# A nanobody against bacterial FliL: design review

The target was the bacterial flagellar basal body-associated protein FliL: MTFTSSFTRIRCLLPAILLTVCASPLLPAQEAPSHLANATVLVIRHAEKPAKGATLTAEGTARAEKYAHYFSPFLADGTSITLNALYAGADSAESVRPRLTLEPLSRATGLVLNTQFSTGDPEKLAQALVAEPHGDHVLIAWRHKKIPALLNALGADSAHLLPDGTWPDAVYDWVIFLHFNAAGRVDQQRLIHEPTPLP

The starting binder was this nanobody (VHH): EVQLVESGGGVVQPGGSLRLSCAASGFIFSSFAMYWYRQAAGIERELIASITREGYAKYVKSVKGRFTISRDNSENTMYLQMNSLRAEDTGLYYCATNARARGGTRAFEHWGQGTLVTVSS

Computed backbone of the complex, before any changes:
């Protein structure tokens, strides 16, 4: 069994053959893993809203335009994230602001902006992120009153992440950072402050 | 089928320069942002530079001021000009994008094969 030196050379040649085999067939063994495994999810509020109306203020429009560069890629707090997928809470009669917040970034990167999920249904977005491929790096723009529920649906701890467990009404410049381990569970959560002014 | 093909790697002395190219096909190149990554032996790939559809460039701190990313949308080609090269710049350099193939409906992450840059005296 231990005819040693001759068989050692055969092992060196086998890695090249095994590399070819390993590239093909073993992917089916991952038939239903969470697509959040090893992912990073960033969550922001939509940009500044007016007292009345469904769109952005001039300040909010400027923020959305700066996001086209700020998030492509996201280089903050020792983190380097190239986004793969963009999600915005669906348009409603009261607000189209999540979509408007990310449209400049969508245009700058060519990433399609997914707007199919209502901010009132954060569990549906969380389930889709588990069930469907989207790449490892996701950005979500949401309504601030619904962000705690979205974080909890993703398995994060909103009570510890957010001051008093809520996103304040006047705040538009936070980035929630969530990292997911190989089992698809949150293993890091951070609140990151955007620079003022955005570059 | 999306294809990204890097070229221009080679051996260079510290302080030298190289220009990398990434030829792209199988998607509408002008519609997507493009990226350069590098991978040193035993380390995960790291993003080093990005460029938007319109040509807005960003760099990680370790290469800012030394490297310049650019794109020529008419030639479906992205470039990385690398100046003032250091030993720690040695590695495989990959171009990447998150693009929809022609005729496809969903974007995917696409990678080239990589081009080797060696900085040694």
């Amino acid at each position: 069994m231990t005819f040693t030196s001759s068989f050692t050379r055969i092992r060196c040649l086998l890695p090249a053959i095994l590399l070819t085999v390993c590239a093909s067939p073993l992917l089916p063994a991952q038939e239903a893993p969470s697509h959040l495994a090893n992912a990073t999810v960033l969550v922001i509020r939509h940009a500044e809203k007016p007292a009345k109306g469904a769109t952005l203020t001039a300040e909010g429009t400027a923020r959305a335009e700066k996001y086209a560069h700020y998030f492509s890629p996201f280089l903050a707090d020792g983190t380097s994230i190239t986004l793969n997928a963009l999600y915005a809470g669906a348009d409603s009669a009261e607000s189209v602001r999540p979509r408007l917040t990310l449209e400049p970034l969508s245009r700058a990167t060519g990433l399609v902006l997914n707007t199919q999920f209502s901010t009132g249904d954060p569990e549906k977005l969380a389930q889709a992120l588990v069930a469907e491929p989207h790449g490892d790096h996701v950005l979500i723009a949401w309504r601030h009153k619904k962000i705690p529920a979205l974080l909890n649906a993703l398995g994060a701890d909103s009570a510890h992440l957010l001051p008093d467990g809520t996103w304040p009404d006047a705040v538009y410049d936070w980035v929630i950072f969530l990292h997911f381990n190989a089992a698809g569970r949150v293993d890091q959560q951070r609140l990151i402050h955007e620079p003022t002014p955005l570059p | 089928e999306v294809q990204l093909v890097e070229s221009g790697g080679g051996v260079v002395q510290p302080g030298g320069s190289l220009r990398l190219s990434c030829a792209a096909s199988g998607f509408i190149f002008s519609s997507f942002a493009m990226y350069w990554y590098r991978q040193a032996a035993g380390i995960e790939r790291e993003l080093i530079a990005s460029i938007t559809r319109e040509g807005y460039a960003k760099y990680v701190k370790s290469v800012k001021g030394r490297f310049t990313i650019s794109r020529d949308n008419s030639e479906n080609t992205m470039y990385l000009q690398m100046n003032s090269l250091r030993a720690e710049d040695t590695g495989l350099y990959y171009c990447a994008t998150n693009a929809r193939a022609r005729g496809g409906t969903r974007a995917f992450e696409h990678w080239g094969q990589g081009t080797l840059v060696t900085v040694s005296s």

Residues are numbered sequentially along each chain, not by an antibody scheme. All structures and binding outcomes here were computed, and none was measured.

The site on FliL took in helix residues H69 and Y70 with nearby S72, P73 and L75, a loop from T82 to N84, and a helix end at R107 to T109 that ran into a loop at G110 to V112. The nanobody's CDR1 lay against target T109 and G110, while CDR2 spanned the H69 region and the helix end. CDR3 reached target N84, L111 and P133, and framework residues met target P73 and T82.

## R53K

In the starting design, CDR2 residue R53 hydrogen-bonded to the backbone of target R107, shared a main-chain hydrogen bond with A108, and rested on A108 and T109. Changing it to lysine was predicted to impair binding severely, and the variant could not be placed reliably on FliL. Lysine kept the positive charge, which suggested that charge alone did not satisfy this position.

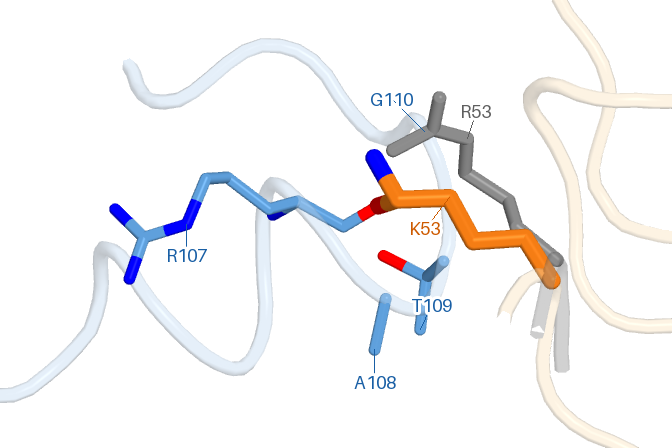
R53K beside target R107, A108, T109 and G110, with the old side chain in gray, the new one in orange and target residues in blue. Each close-up shows one of several predicted models, with close polar atoms joined by dashes; a bond that most other predictions lack is treated as absent in the text.

## S50H

Histidine replaced CDR2 residue S50, which hydrogen-bonded to the backbone of target S72 and lay against P73. The predicted effect was strongly negative, with no dependable binding arrangement. A ring may have been too bulky for a spot so near the target's main chain.

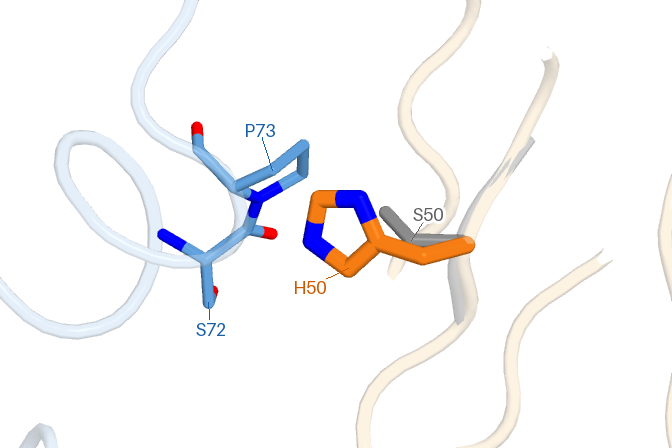
S50H laid onto the earlier design's pose, with target S72 and P73.

## Y56H

Y56 in CDR2, which leaned on target H69, became histidine. This change was predicted to diminish binding sharply, and the position of the nanobody became uncertain. The smaller, more polar ring perhaps covered H69 less well.

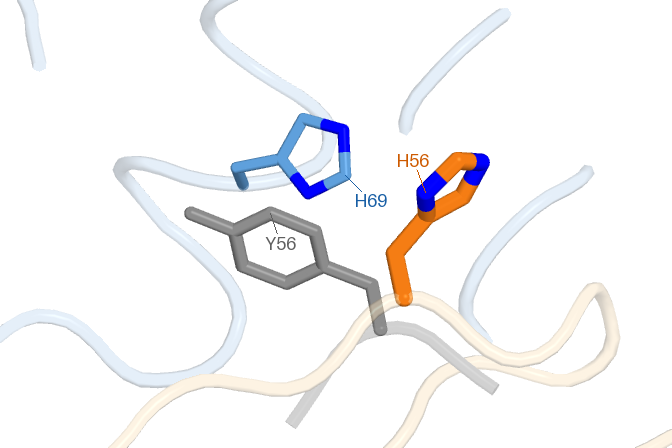
Y56H next to target H69.

## E54D

CDR2 residue E54 only grazed target A108, and aspartate shortened it by one carbon. The variant was predicted to improve binding and became the best design so far, so E54D was carried forward. D54 made no consistent contact with FliL in this variant, leaving the gain unexplained.

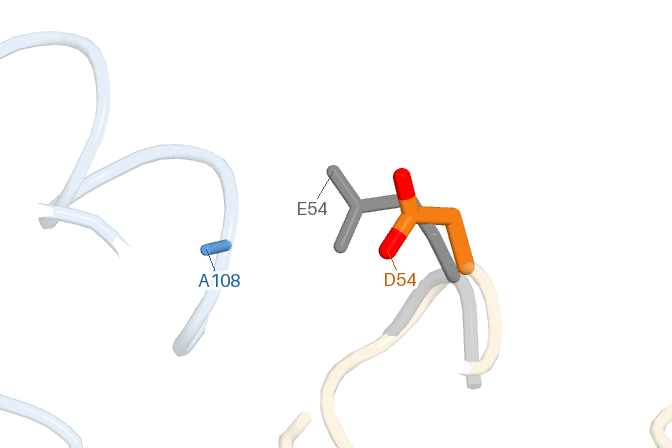
E54D near target A108.

## A33N

A33 in CDR1 sat against target T109, their backbones joined by a hydrogen bond. Asparagine in its place was predicted to impair binding greatly relative to the E54D design. No trustworthy complex emerged. With the two main chains so close, there was probably little room for the larger side chain.

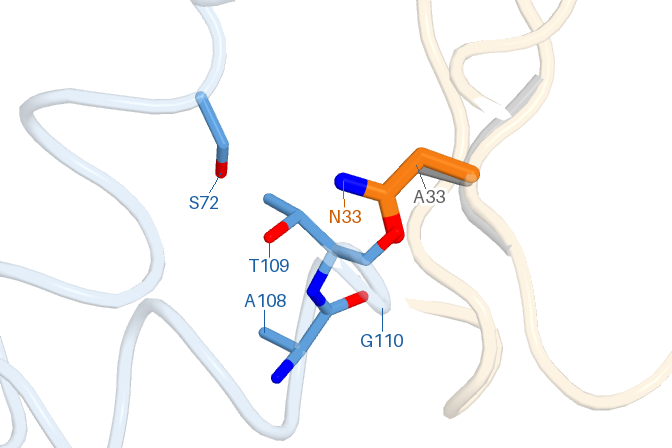
A33N laid onto the earlier design's pose, with target S72, A108, T109 and G110.

## R53Y

Tyrosine took the place of binder R53, which engaged target R107, A108 and T109. The predicted effect was negative. Y53 lay against R107 and A108 and kept the main-chain bond to A108, but the hydrogen bond to the R107 backbone disappeared, as did that from binder N98 to the backbone of target N84. Ring packing apparently did not make up for these losses.

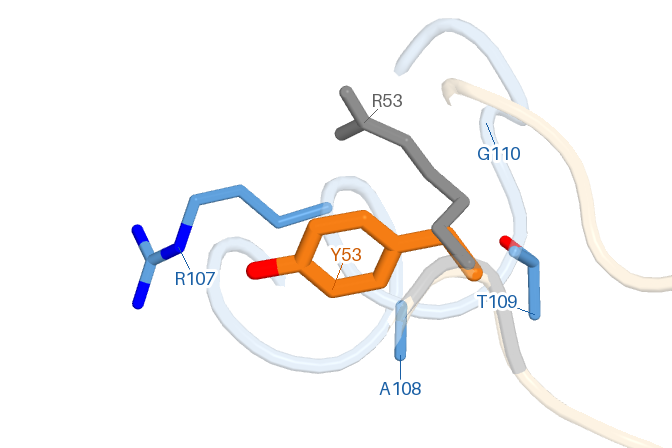
R53Y with target R107, A108, T109 and G110.

## R53H

The same arginine, with its bond to the backbone of target R107, was changed to histidine. This was predicted to diminish binding. H53 retained only the packing and main-chain bond with target A108. Elsewhere, binder N98 bonded to the side chain of target N84 instead of its backbone, and binder E109 lost a hydrogen bond to N84. As with tyrosine, releasing the R107 backbone was a plausible cost.

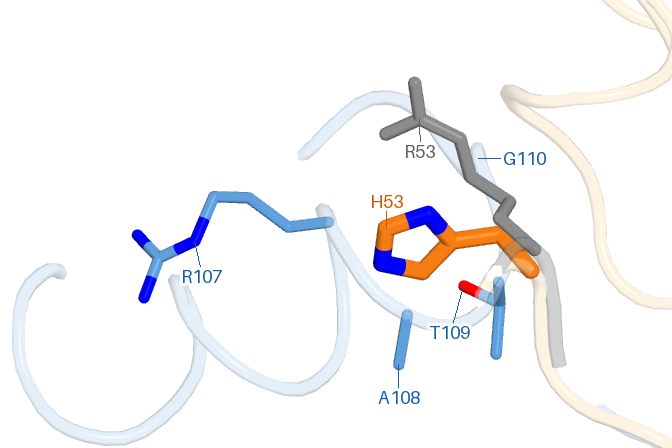
R53H alongside target R107, A108, T109 and G110.

## N98H

N98 in CDR3 hydrogen-bonded to the backbone of target N84 and nestled against N84 and L111. With histidine there, the predicted effect was heavily negative. The complex could not be modelled with confidence, possibly because a rigid ring did not fit where the compact amide had.

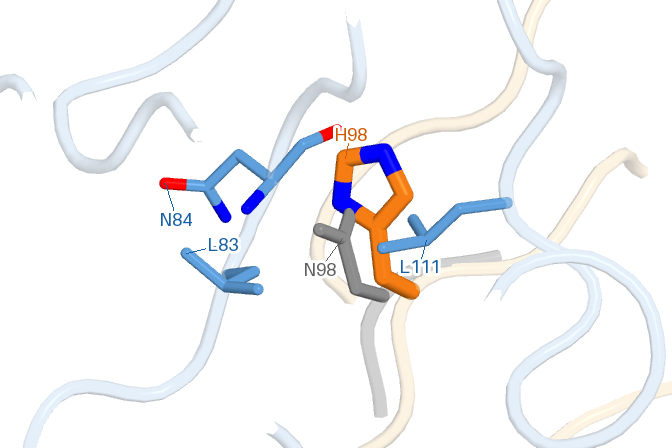
N98H among target L83, N84 and L111.

## Y56A

Changing binder Y56 to alanine removed the ring that rested on target H69. The change was predicted to impair binding severely, and no reliable placement was found. A methyl group presumably could not supply the surface that tyrosine had offered.

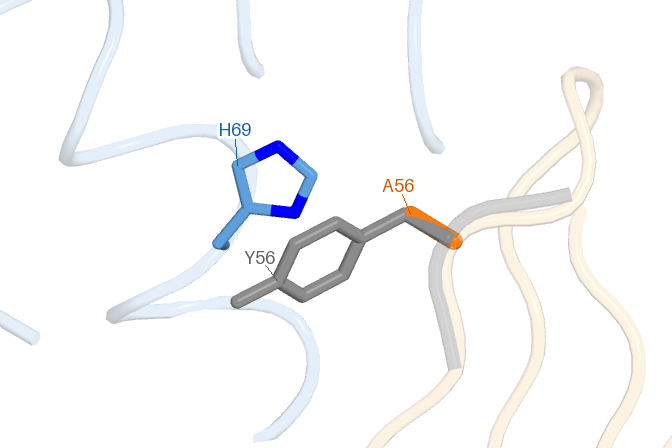
Y56A with target H69.

## F32N

CDR1 residue F32, which lay over target G110, became asparagine. The variant was predicted to diminish binding greatly. N32 only brushed target T109, and binder N98 traded its bond to the backbone of target N84 for one to the side chain. A polar amide may have been a poor substitute for a hydrophobic group here.

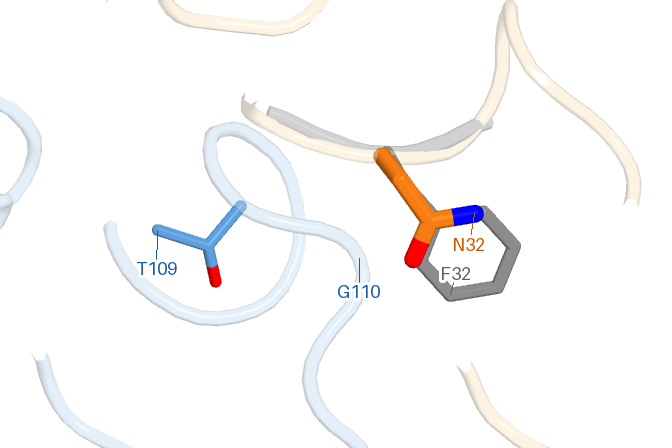
F32N near target T109 and G110.

## Y56N

Asparagine replaced binder Y56, the partner of target H69. The predicted effect was strongly negative, and the model gave no convincing complex. Like histidine and alanine, asparagine lacked the broad ring that this contact seemed to need.

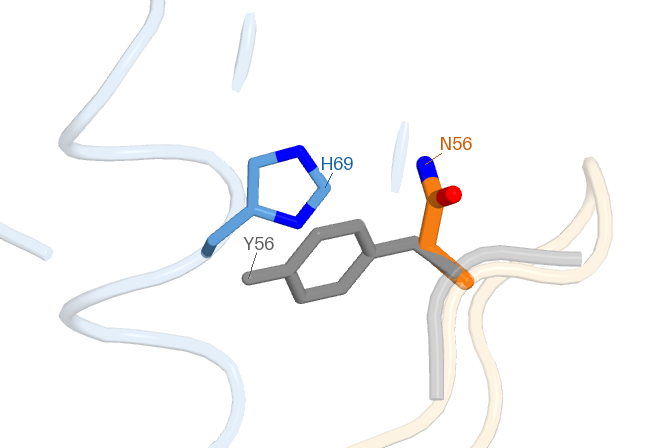
Y56N beside target H69.

## E109Q

In the best design so far, CDR3 residue E109 hydrogen-bonded to target N84. Glutamine, similar in shape but neutral, was predicted to impair binding substantially. Q109 scarcely reached N84. The charged carboxylate was probably the better hydrogen-bond acceptor for that amide.

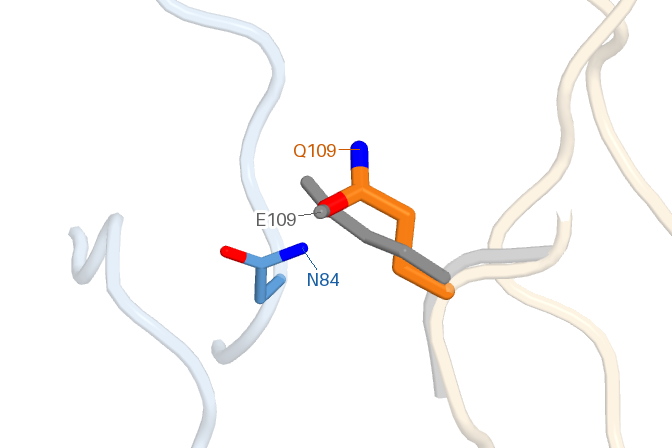
Binder change E109Q with target N84.

## Y56D

This variant put aspartate where binder Y56 had met target H69. It was predicted to diminish binding drastically, and the docking was unreliable. An acid can pair with a protonated histidine, but here charge appeared to be no replacement for tyrosine's packing.

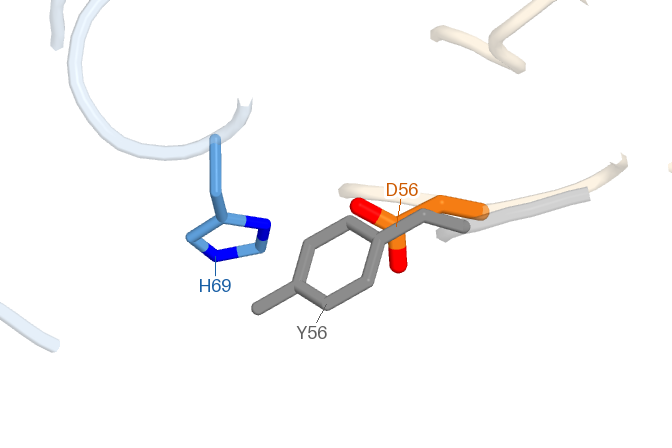
Y56D near target H69.

## F32V

Valine was substituted for binder F32, which covered target G110. Predicted binding was essentially unchanged, and the best design so far kept F32. V32 made only glancing contact with target T109, while binder N98 shifted its bond from the backbone to the side chain of target N84 and came away from L111. Valine and asparagine both gave up the G110 contact, so their different outcomes suggested that hydrophobic character mattered more than that contact.

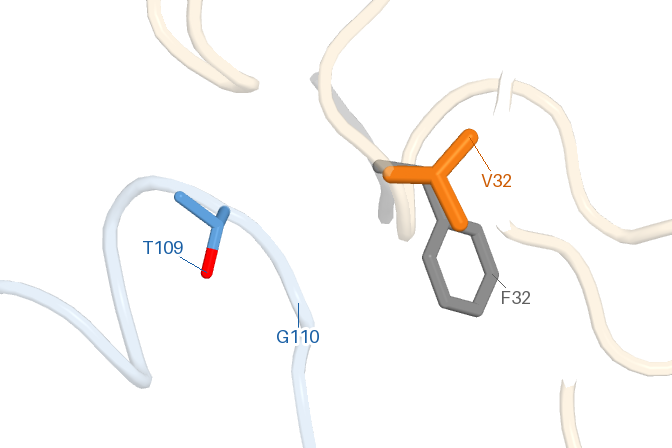
F32V with target T109 and G110.

## R53T

Threonine, short and branched, replaced binder R53 at its contacts with target R107, A108 and T109. This change was predicted to boost binding greatly, and it joined E54D in the best design so far. T53 hydrogen-bonded to the backbones of both R107 and A108, while keeping the main-chain bond and packing with A108. Carbonyls at a helix end often lack partners, and a short hydroxyl side chain may have met them with better geometry and less flexibility than the other residues tried.

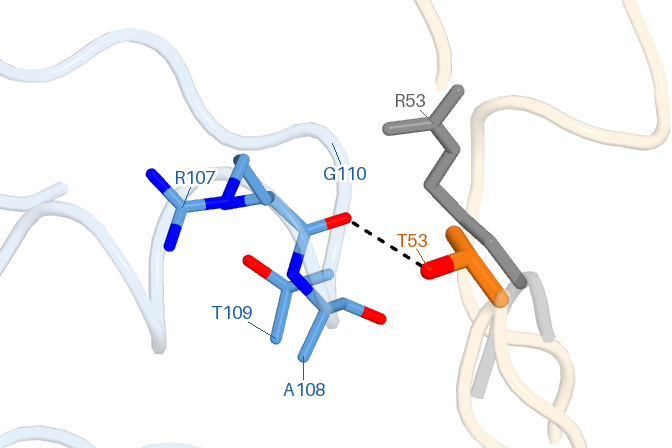
R53T beside target R107, A108, T109 and G110.

## A107N

Binder A107 in CDR3, which had no lasting contact with FliL, became asparagine. The predicted effect was positive, and the change was kept. N107 hydrogen-bonded to the backbones of target G110 and V112 and settled against L111. Its amide, able to both donate and accept hydrogen bonds, likely suited a stretch of loop that alanine could not engage.

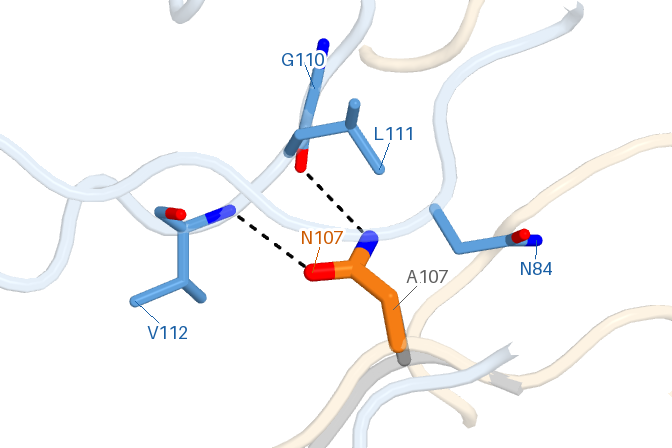
Binder change A107N among target N84, G110, L111 and V112.

## E54D, R53T and A107N together

The best design overall carried these three changes. Together they were predicted to improve binding greatly over the start, and the interface was modelled with confidence.

Its sequence was: EVQLVESGGGVVQPGGSLRLSCAASGFIFSSFAMYWYRQAAGIERELIASITTDGYAKYVKSVKGRFTISRDNSENTMYLQMNSLRAEDTGLYYCATNARARGGTRNFEHWGQGTLVTVSS

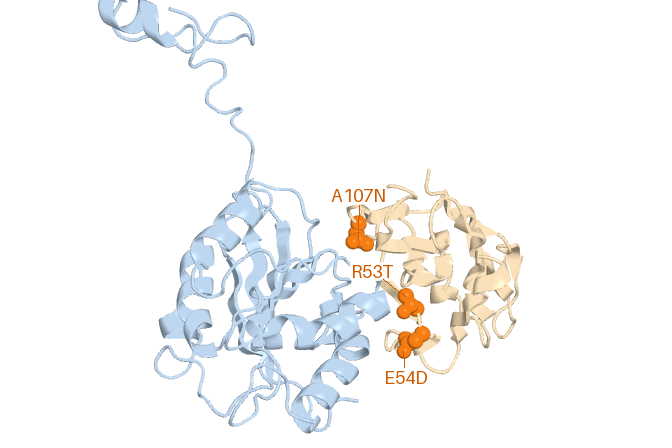
The whole final complex, with FliL in pale blue, the nanobody in pale orange, and the side chains from E54D, R53T and A107N as orange spheres.

## What FliL wants from a binder

The predictions favored compact polar side chains that hydrogen-bonded to FliL's backbone: binder T53 at the helix end and binder N107 along the following loop. They also favored aspartate over glutamate at binder position 54. D54 bonded to target H69 in the final model, although that bond was absent when the change was first made.

Around these, the predictions favored keeping binder Y56 against target H69, the small binder residues A33 and S50 where the chains ran close, and binder N98 and E109 as an amide and an acid facing target N84. Binder position 32 accepted either hydrophobic residue, phenylalanine or valine. Binder Y35, Y37, L47, T52, K58, R100 and R106 also contacted FliL in the final model but were never varied, so their preferences remained unknown.

The changes to avoid, by prediction, were lysine, tyrosine or histidine at binder position 53, smaller replacements for Y56, added bulk at 33, 50 or 98, a polar amide at 32, and loss of the charge at 109. For positions 33, 50, 98 and 109, that advice rested on a single variant each.